Biochemist: The target is the protein translation factor SUI1 homolog from Aeropyrum pernix: MMDESLCGGLPPEICEQLSVEEQIIKIRLEKRRFGREVTIIEGINEKEFNLKKLASTLKSRLATGGTAKNGRIELQGDHRHRVKKILVELGFPEENITIID

The starting antibody Fv, numbered sequentially along each chain, is: VH: QVQLVESGGGVVRPGRSLRLSCAASGFTFSDYAMNWVRQAPGKGLEWVAYISIGSFFKYYRDSVKGRFTISRDDSKNTLYLQMNSLRTEDTAVYYCARYYERVDESGIIITGMDVWGLGTTVTVSS VL: DIVMTQSPLSLSVTPGEPASISCRSSQSLVRSDGSSALDWYLQKPGHSPQLLIYLASSRYSGVPDRFSGSGSGTEYTLKISRVEAEDVGVYYCMQNVQHPFTFGQGTKLEIK

Predicted starting complex, target first:
Amino acid sequence: MMDESLCGGLPPEICEQLSVEEQIIKIRLEKRRFGREVTIIEGINEKEFNLKKLASTLKSRLATGGTAKNGRIELQGDHRHRVKKILVELGFPEENITIID
Amino acid sequence: QVQLVESGGGVVRPGRSLRLSCAASGFTFSDYAMNWVRQAPGKGLEWVAYISIGSFFKYYRDSVKGRFTISRDDSKNTLYLQMNSLRTEDTAVYYCARYYERVDESGIIITGMDVWGLGTTVTVSS
Amino acid sequence: DIVMTQSPLSLSVTPGEPASISCRSSQSLVRSDGSSALDWYLQKPGHSPQLLIYLASSRYSGVPDRFSGSGSGTEYTLKISRVEAEDVGVYYCMQNVQHPFTFGQGTKLEIK
């Protein structure tokens, strides 16, 4: 299994040559009861990233509640566009991040 | 007032180790990615390593992978470079540089090494 | 790795005259957002490098307007409309579209 530092330290073209799977982070909105909205972040490799630390960083920057569980990060409210911006600022490649309606 | 100060350089023989430190002041250190950039005597600039905000990503030039480790302690406003198995070709002035990395309101990614330290000299010789 | 090639590697300019430095990359430096991830740095004699231009054409805070950057794709230019004595030093282009970040060889600017 390739370490996140190995893949993250290589150009995207080389990373693709070393992996058969696309590393796509998906950011989608899920509507809940009573009109509540939850932003769901999927596709982050837990073996390479501390999901709880990432969730804590996102919660702090967005000033919102949320949790990391089941391989996902859930954030209260519709923060899809702000989450993408924050992930890019944290070093995630923009081309690997997709907002889903 | 915004300042970066490197330390830990010295003269060592090949195969030895050094740990460089970079003390940050005058800004919120934890809000910035950081780089190490080196310059051999009479030569140009060479990027060495990068560490993201929150230490989520670390990248290295190929010639130092497996020998150098970049790290940060945000509680101490300090960037580190642990340099193991030093070689004569690692001889250089080492700069730490603050890396601005933000997405503006139009979605444009703004980057640049906007604050540099004074450098610390590493000499590896037999 | 993206190779950055500067030309000329050295130039000698009469004060008050213009200067132009080119930088060519082995691959496009254009990001998915359409911007060009190309910086220019100046290292004055005895000093640390300083950022001059980012995103190919944006001047960093405090940089005089006689400095301008242009270009896209694989070809970029730094121009100094009227060279002053304080502009002496070595100019580097650098790409930060992808790791490893890479610098050009540097262009030494001197006063005639």
């Amino acid at each position: 299994m390739m370490d996140e530092s190995l893949c993250g330290g290589l150009p995207p073209e080389i990373c693709e040559q070393l992996s058969v799977e696309e590393q796509i982070i998906k950011i989608r909105l899920e509507k809940r009861r009573f009109g509540r909205e939850v932003t769901i972040i999927e596709g982050i490799n837990e073996k390479e990233f501390n999901l709880k630390k990432l969730a804590s960083t996102l919660k702090s920057r967005l000033a919102t509640g949320g949790t990391a569980k089941n391989g996902r990060i859930e954030l209260q409210g519709d923060h899809r566009h702000r989450v993408k911006k924050i992930l890019v600022e944290l070093g995630f490649p923009e081309e690997n991040i997709t907002i889903i309606d | 007032q915004v300042q970066l100060v490197e330390s830990g350089g010295g003269v060592v023989r090949p195969g030895r180790s050094l740990r460089l430190s970079c003390a940050a002041s005058g800004f919120t250190f934890s809000d910035y990615a950081m780089n190490w950039v080196r310059q051999a005597p009479g030569k140009g600039l060479e990027w060495v390593a990068y560490i993201s905000i929150g230490s989520f990503f670390k990248y290295y030039r190929d010639s130092v992978k497996g020998r150098f480790t970049i790290s940060r302690d945000d509680s101490k406003n300090t960037l580190y470079l642990q340099m193991n198995s030093l070689r004569t070709e690692d001889t250089a002035v080492y700069y730490c540089a603050r890396y601005y990395e933000r997405v503006d309101e139009s979605g444009i990614i703004i980057t640049g090494m906007d604050v540099w330290g004074l450098g610390t000299t590493v000499t590896v010789s037999s | 790795d993206i190779v950055m090639t500067q030309s000329p590697l050295s130039l000698s300019v009469t004060p008050g005259e213009p200067a132009s430095i080119s930088c060519r990359s082995s691959q496009s430096l254009v990001r998915s957002d359409g911007s060009s991830a190309l910086d220019w740095y100046l290292q004055k004699p005895g000093h640390s490098p300083q950022l001059l231009i980012y995103l190919a054409s944006s001047r960093y805070s405090g940089v005089p307007d006689r400095f301008s950057g242009s270009g896209s794709g694989t070809e970029y230019t730094l121009k100094i409309s009227r060279v002053e004595a304080e502009d002496v030093g070595v100019y580097y282009c650098m790409q930060n579209v992808q790791h490893p970040f890479t610098f050009g060889q540097g262009t030494k600017l001197e006063i005639k």

Structural biologist: Every structure and binding outcome here is a computed prediction, not a measurement.

Biochemist: True or false: heavy-chain Y to V at position 59 with R to Y at position 102 weakens binding.

Structural biologist: True, predicted binding becomes much weaker. Heavy-chain R102 originally rests against target E89, while heavy-chain Y59 has no lasting contact. The variant cannot be placed reliably, so the cause is unclear. The starting design remains our baseline.

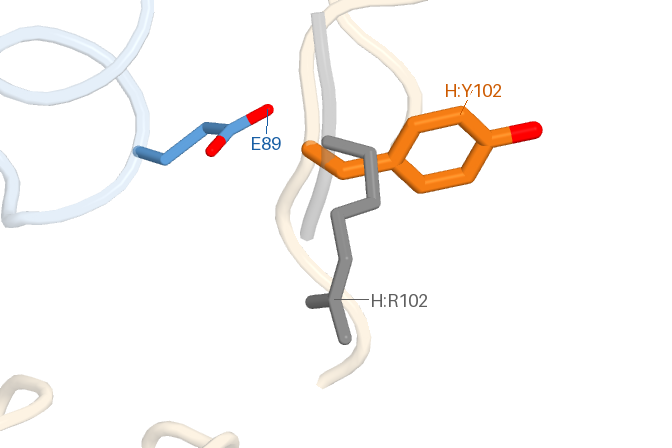
Heavy-chain R to Y at position 102 beside target E89, with the old side chain gray, the new one orange and target residues blue. Throughout, dashed lines are the polar contacts of just the one model drawn; the text follows the consensus of the predictions, so the two can differ.

Biochemist: Should heavy-chain G to Y at position 54 and V to Q at position 103, plus light-chain S to N at position 32, enter affinity maturation?

Structural biologist: No, they are predicted to undermine binding severely. In the baseline, heavy-chain G54 and V103 make backbone hydrogen bonds to target K53 and E89 respectively, and the valine lies against target K85 and V88. Light-chain S32 grazes target E94. No dependable arrangement emerges afterward, perhaps through crowding or lost nonpolar packing.

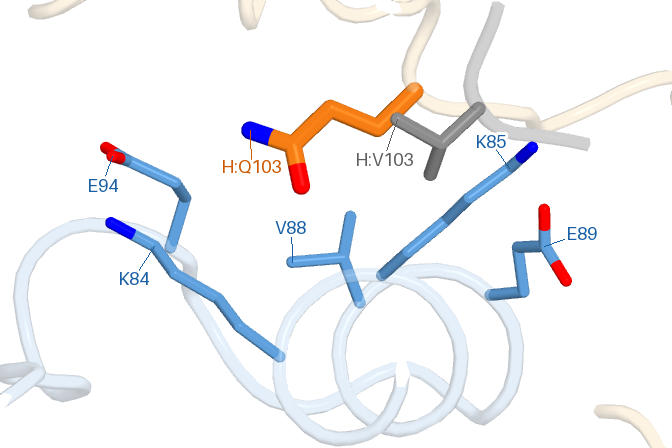
Heavy-chain V to Q at position 103, with target K85, V88 and E89.

Biochemist: Before I order heavy-chain S to G at position 52 with G to D at position 107, do they hurt binding?

Structural biologist: Yes, modelled binding suffers. Heavy-chain position 52 loses its faint touch on target L90, while previously unengaged position 107 forms a salt bridge with target K85. The antibody shifts, reaching target Q17 but separating heavy-chain F57 from target L90, which may outweigh the gains.

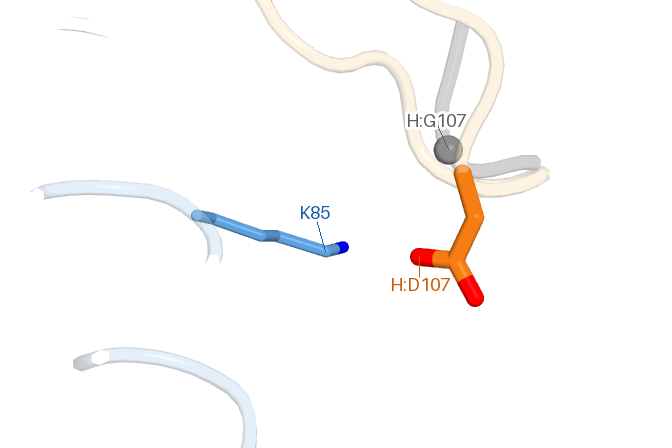
Heavy-chain G to D at position 107, with target K85.

Biochemist: True or false: heavy-chain G to D at position 107 alone weakens binding.

Structural biologist: True, it is predicted to weaken. Unlike glycine, the aspartate hydrogen-bonds to target H81, and neighbours gain contacts with target K85 and E89. However, heavy-chain F56 leaves target L90, again suggesting that covering this leucine matters.

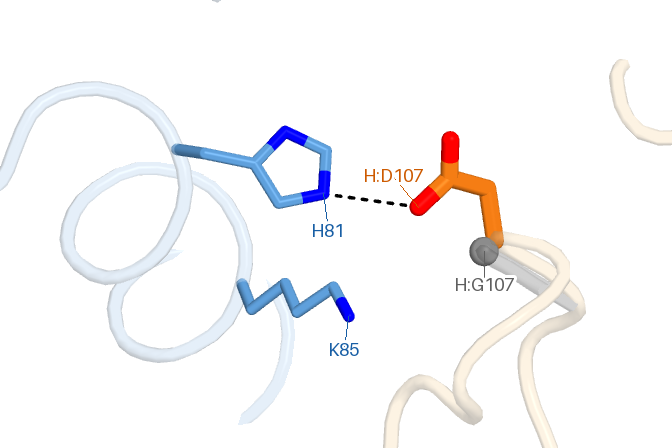
Heavy-chain G to D at position 107, with target H81 and K85.

Biochemist: Should we adopt heavy-chain Y to L at position 59, plus light-chain Q to W at position 27 and Q to F at position 98?

Structural biologist: No, expected binding falls. None of these positions engages steadily beforehand, nor does the new leucine. Light-chain W27 reaches target L10 and P11, and light-chain F98 meets target I14. The antibody moves, though, and heavy-chain F57 loses target L90, possibly a poor trade.

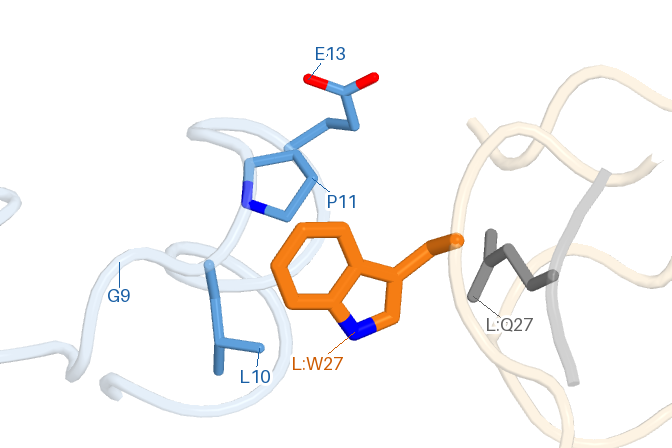
Light-chain Q to W at position 27, with target L10 and P11.

Biochemist: Before I order heavy-chain D to E at position 31 and Y to T at position 59, plus light-chain H to Y at position 99, do they hurt?

Structural biologist: Yes, predicted binding suffers. Heavy-chain position 31 stops brushing target R61, and heavy-chain T59 now skims target E21. Light-chain Y99 adds packing against target P93 and a hydrogen bond to target G91's backbone. But the complex rearranges, and heavy-chain F56 and F57 surrender hydrophobic contacts involving target F49, L90 and F92, a plausible cost.

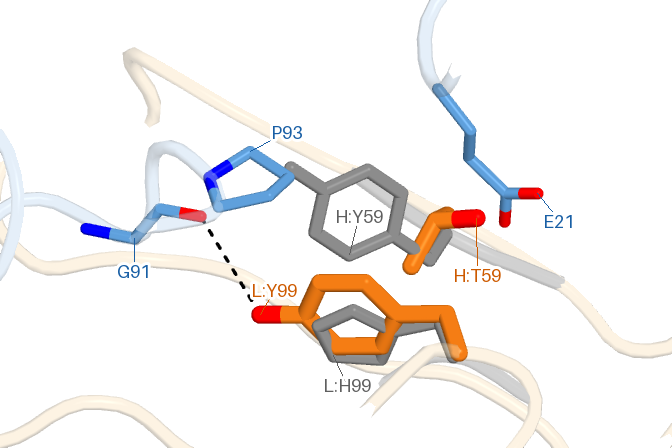
Light-chain H to Y at position 99 and heavy-chain Y to T at position 59, with target E21, G91 and P93, the old binder overlaid on the new pose.

Biochemist: True or false: heavy-chain F to I at position 56 with Y to Q at position 59 weakens binding.

Structural biologist: True, computed binding drops sharply. Heavy-chain F56, in CDR-H2, nestles among target F49, K53, L54 and L90, whereas heavy-chain Y59 lacks a stable partner. Isoleucine may fill that space poorly, but there is no trustworthy structure to check.

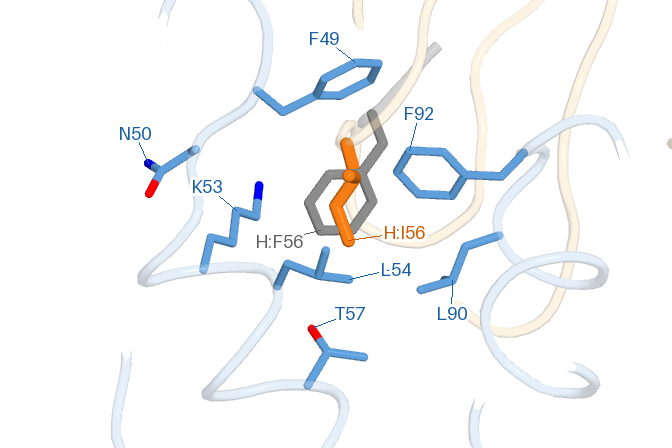
Heavy-chain F to I at position 56, with target F49, K53, L54 and L90.

Biochemist: Should heavy-chain F to W at position 56 and V to N at position 103 enter maturation?

Structural biologist: No, predicted binding is far poorer. The variant's placement is uncertain. Tryptophan might crowd the phenylalanine's site by target L54, while polar asparagine might suit target V88 less than valine does.

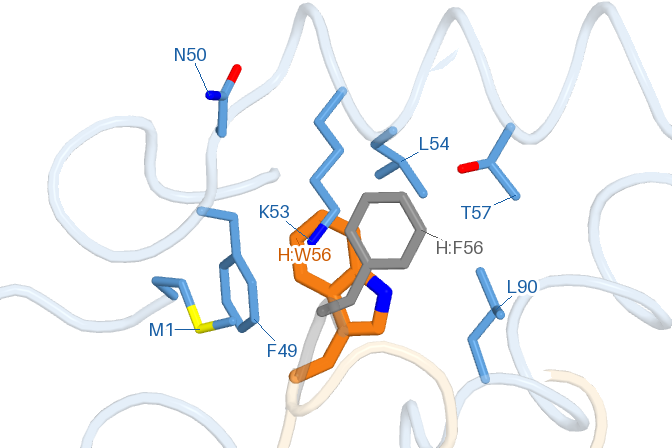
Heavy-chain F to W at position 56, with target F49, K53, L54 and L90.

Biochemist: Before I order heavy-chain V to K at position 103 and I to W at position 109, plus light-chain S to Y at position 32, do they hurt?

Structural biologist: Yes, modelled binding suffers greatly. Heavy-chain V103 and I109 both lean on target V88, with light-chain S32 just reaching target E94. The new contacts are unresolved, but added bulk and a positive charge near target K85 could disrupt that fit.

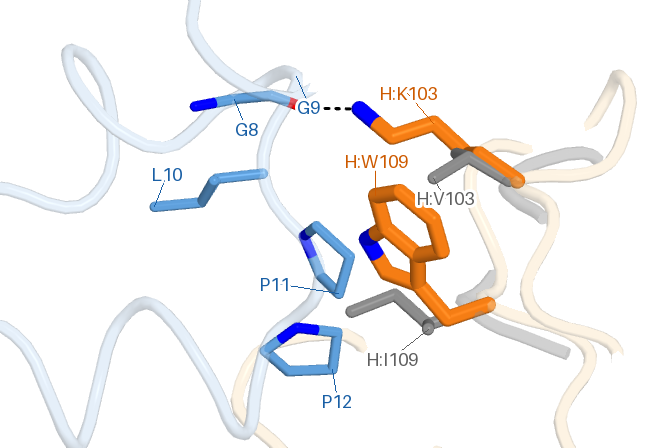
Heavy-chain I to W at position 109 and V to K at position 103, with target L10, P11 and P12, the old binder overlaid on the new pose.

Biochemist: True or false: heavy-chain F to V at position 57, plus light-chain R to N at position 31 and Q to E at position 98, weakens binding.

Structural biologist: True, the prediction is weaker. As the antibody shifts, valine keeps target G91 and F92 and gains V20, but loses F49 and L90. Neither light-chain position engages steadily before or after, although their charge changes could contribute.

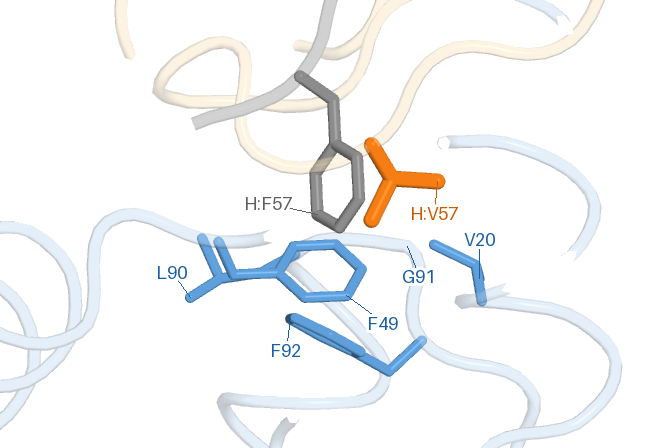
Heavy-chain F to V at position 57, with target V20, F49, L90, G91 and F92.

Biochemist: Should we adopt heavy-chain E to Q at position 101, G to D at position 107 and G to Y at position 112?

Structural biologist: Yes, predicted binding improves, and this becomes the baseline. The glutamate only grazes target V88 and E89; glutamine, a neutral hydrogen-bond donor, bonds to that valine's backbone. Of the previously unengaged positions, heavy-chain D107 salt-bridges target K85, while heavy-chain Y112 finds no lasting partner. Since the aspartate loses alone, its companions probably matter.

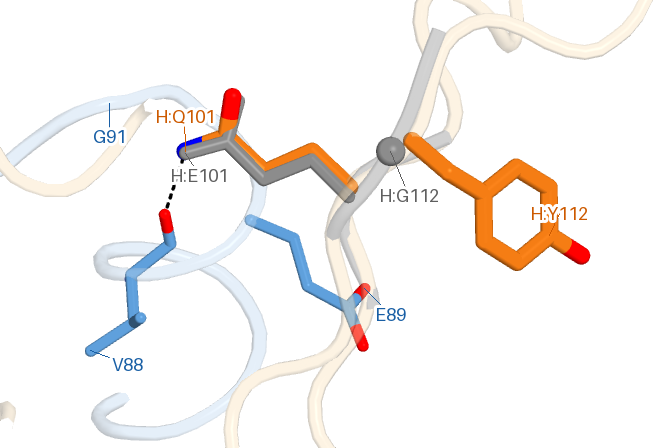
Heavy-chain E to Q at position 101 and G to Y at position 112, with target V88, E89 and G91.

Biochemist: Before I order heavy-chain I to W at position 53, F to S at position 56 and V to K at position 103, do they hurt?

Structural biologist: Yes, expected binding suffers badly. The original side chains cover target L90, L54 and V88 respectively. No convincing complex emerges, plausibly because hydrophobic packing is disturbed in both CDR-H2 and CDR-H3.

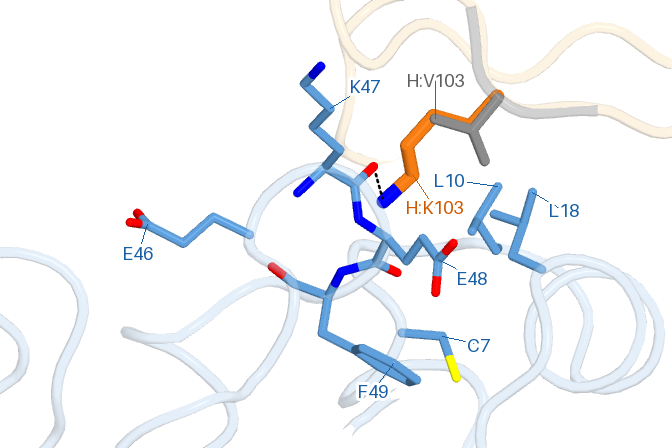
Heavy-chain V to K at position 103, with target E46, K47, E48 and F49, the old binder overlaid on the new pose.

Biochemist: True or false: heavy-chain S to G at position 52 with F to A at position 57 weakens binding.

Structural biologist: False, predicted binding strengthens, and both replacements join the baseline. Glycine brushes target L90 as serine does. Alanine keeps target G91 but gives up V20, L90 and F92. Meanwhile, heavy-chain F56 gains target F92, and heavy-chain Y59 meets target V20 and hydrogen-bonds to target G91's backbone. Smaller residues may let these neighbours settle closer.

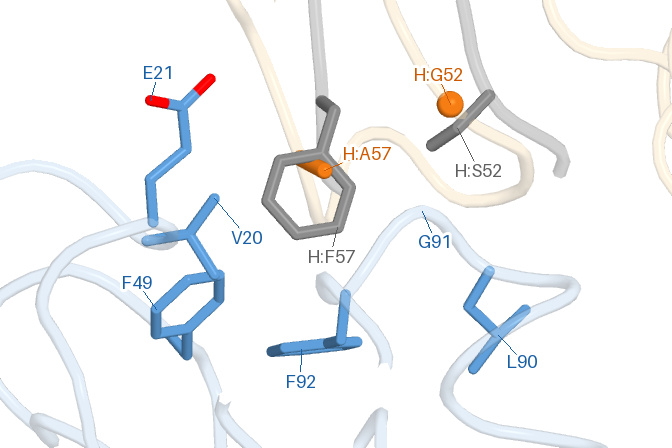
Heavy-chain F to A at position 57 and S to G at position 52, with target V20, L90, G91 and F92.

Biochemist: Should light-chain H to R at position 99 enter maturation?

Structural biologist: Yes, it boosts modelled binding and is kept. Histidine has no persistent contact, and arginine only skims target E21 and G91. Heavy-chain Y50 and F56 gain target G91 and T57 respectively. Attraction to the glutamate may help, though such faint contact leaves the explanation incomplete.

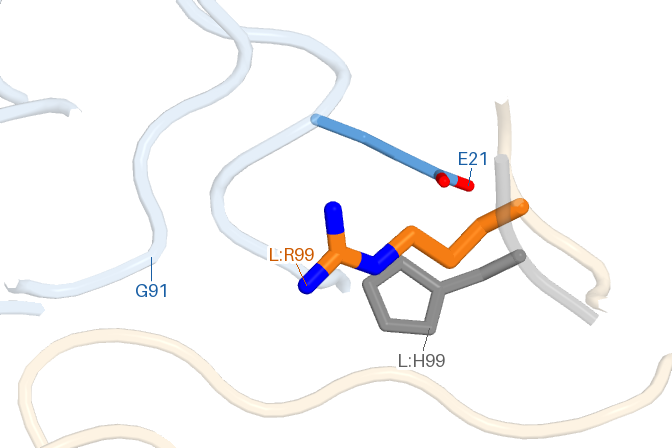
Light-chain H to R at position 99, with target E21 and G91.

Biochemist: Which design is best overall?

Structural biologist: That last variant, predicted to bind far better than the start: VH: QVQLVESGGGVVRPGRSLRLSCAASGFTFSDYAMNWVRQAPGKGLEWVAYIGIGSFAKYYRDSVKGRFTISRDDSKNTLYLQMNSLRTEDTAVYYCARYYQRVDESDIIITYMDVWGLGTTVTVSS VL: DIVMTQSPLSLSVTPGEPASISCRSSQSLVRSDGSSALDWYLQKPGHSPQLLIYLASSRYSGVPDRFSGSGSGTEYTLKISRVEAEDVGVYYCMQNVQRPFTFGQGTKLEIK

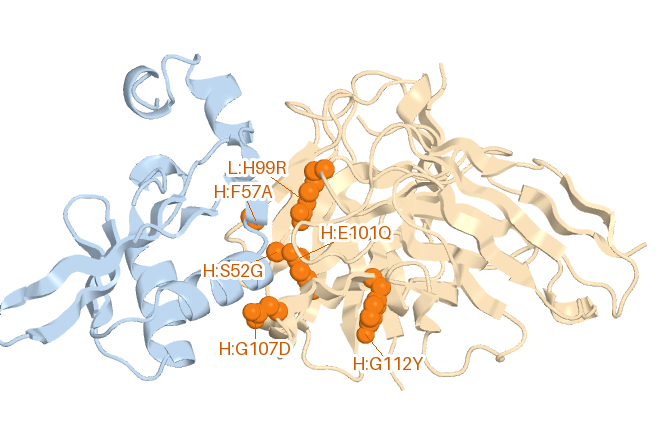
The final complex, with the target pale blue, the binder pale orange and side chains differing from the start as orange spheres.

Biochemist: What does this target want from a binder?

Structural biologist: The predictions favor hydrophobic heavy-chain I53 and F56 over target L90, and aliphatic heavy-chain V103 and I109 against target V88. They favor small residues at heavy-chain positions 52, 54 and 57, with tyrosine at 59. Around this core, heavy-chain Q101 bonds to target backbone, heavy-chain D107 and K65 pair with target K85 and E21, and arginine suits light-chain position 99.

They argue against polar residues at heavy-chain position 103, replacing heavy-chain F56, or gaining outlying contacts while displacing the core. Most replacements come in groups, so individual preferences remain inferences.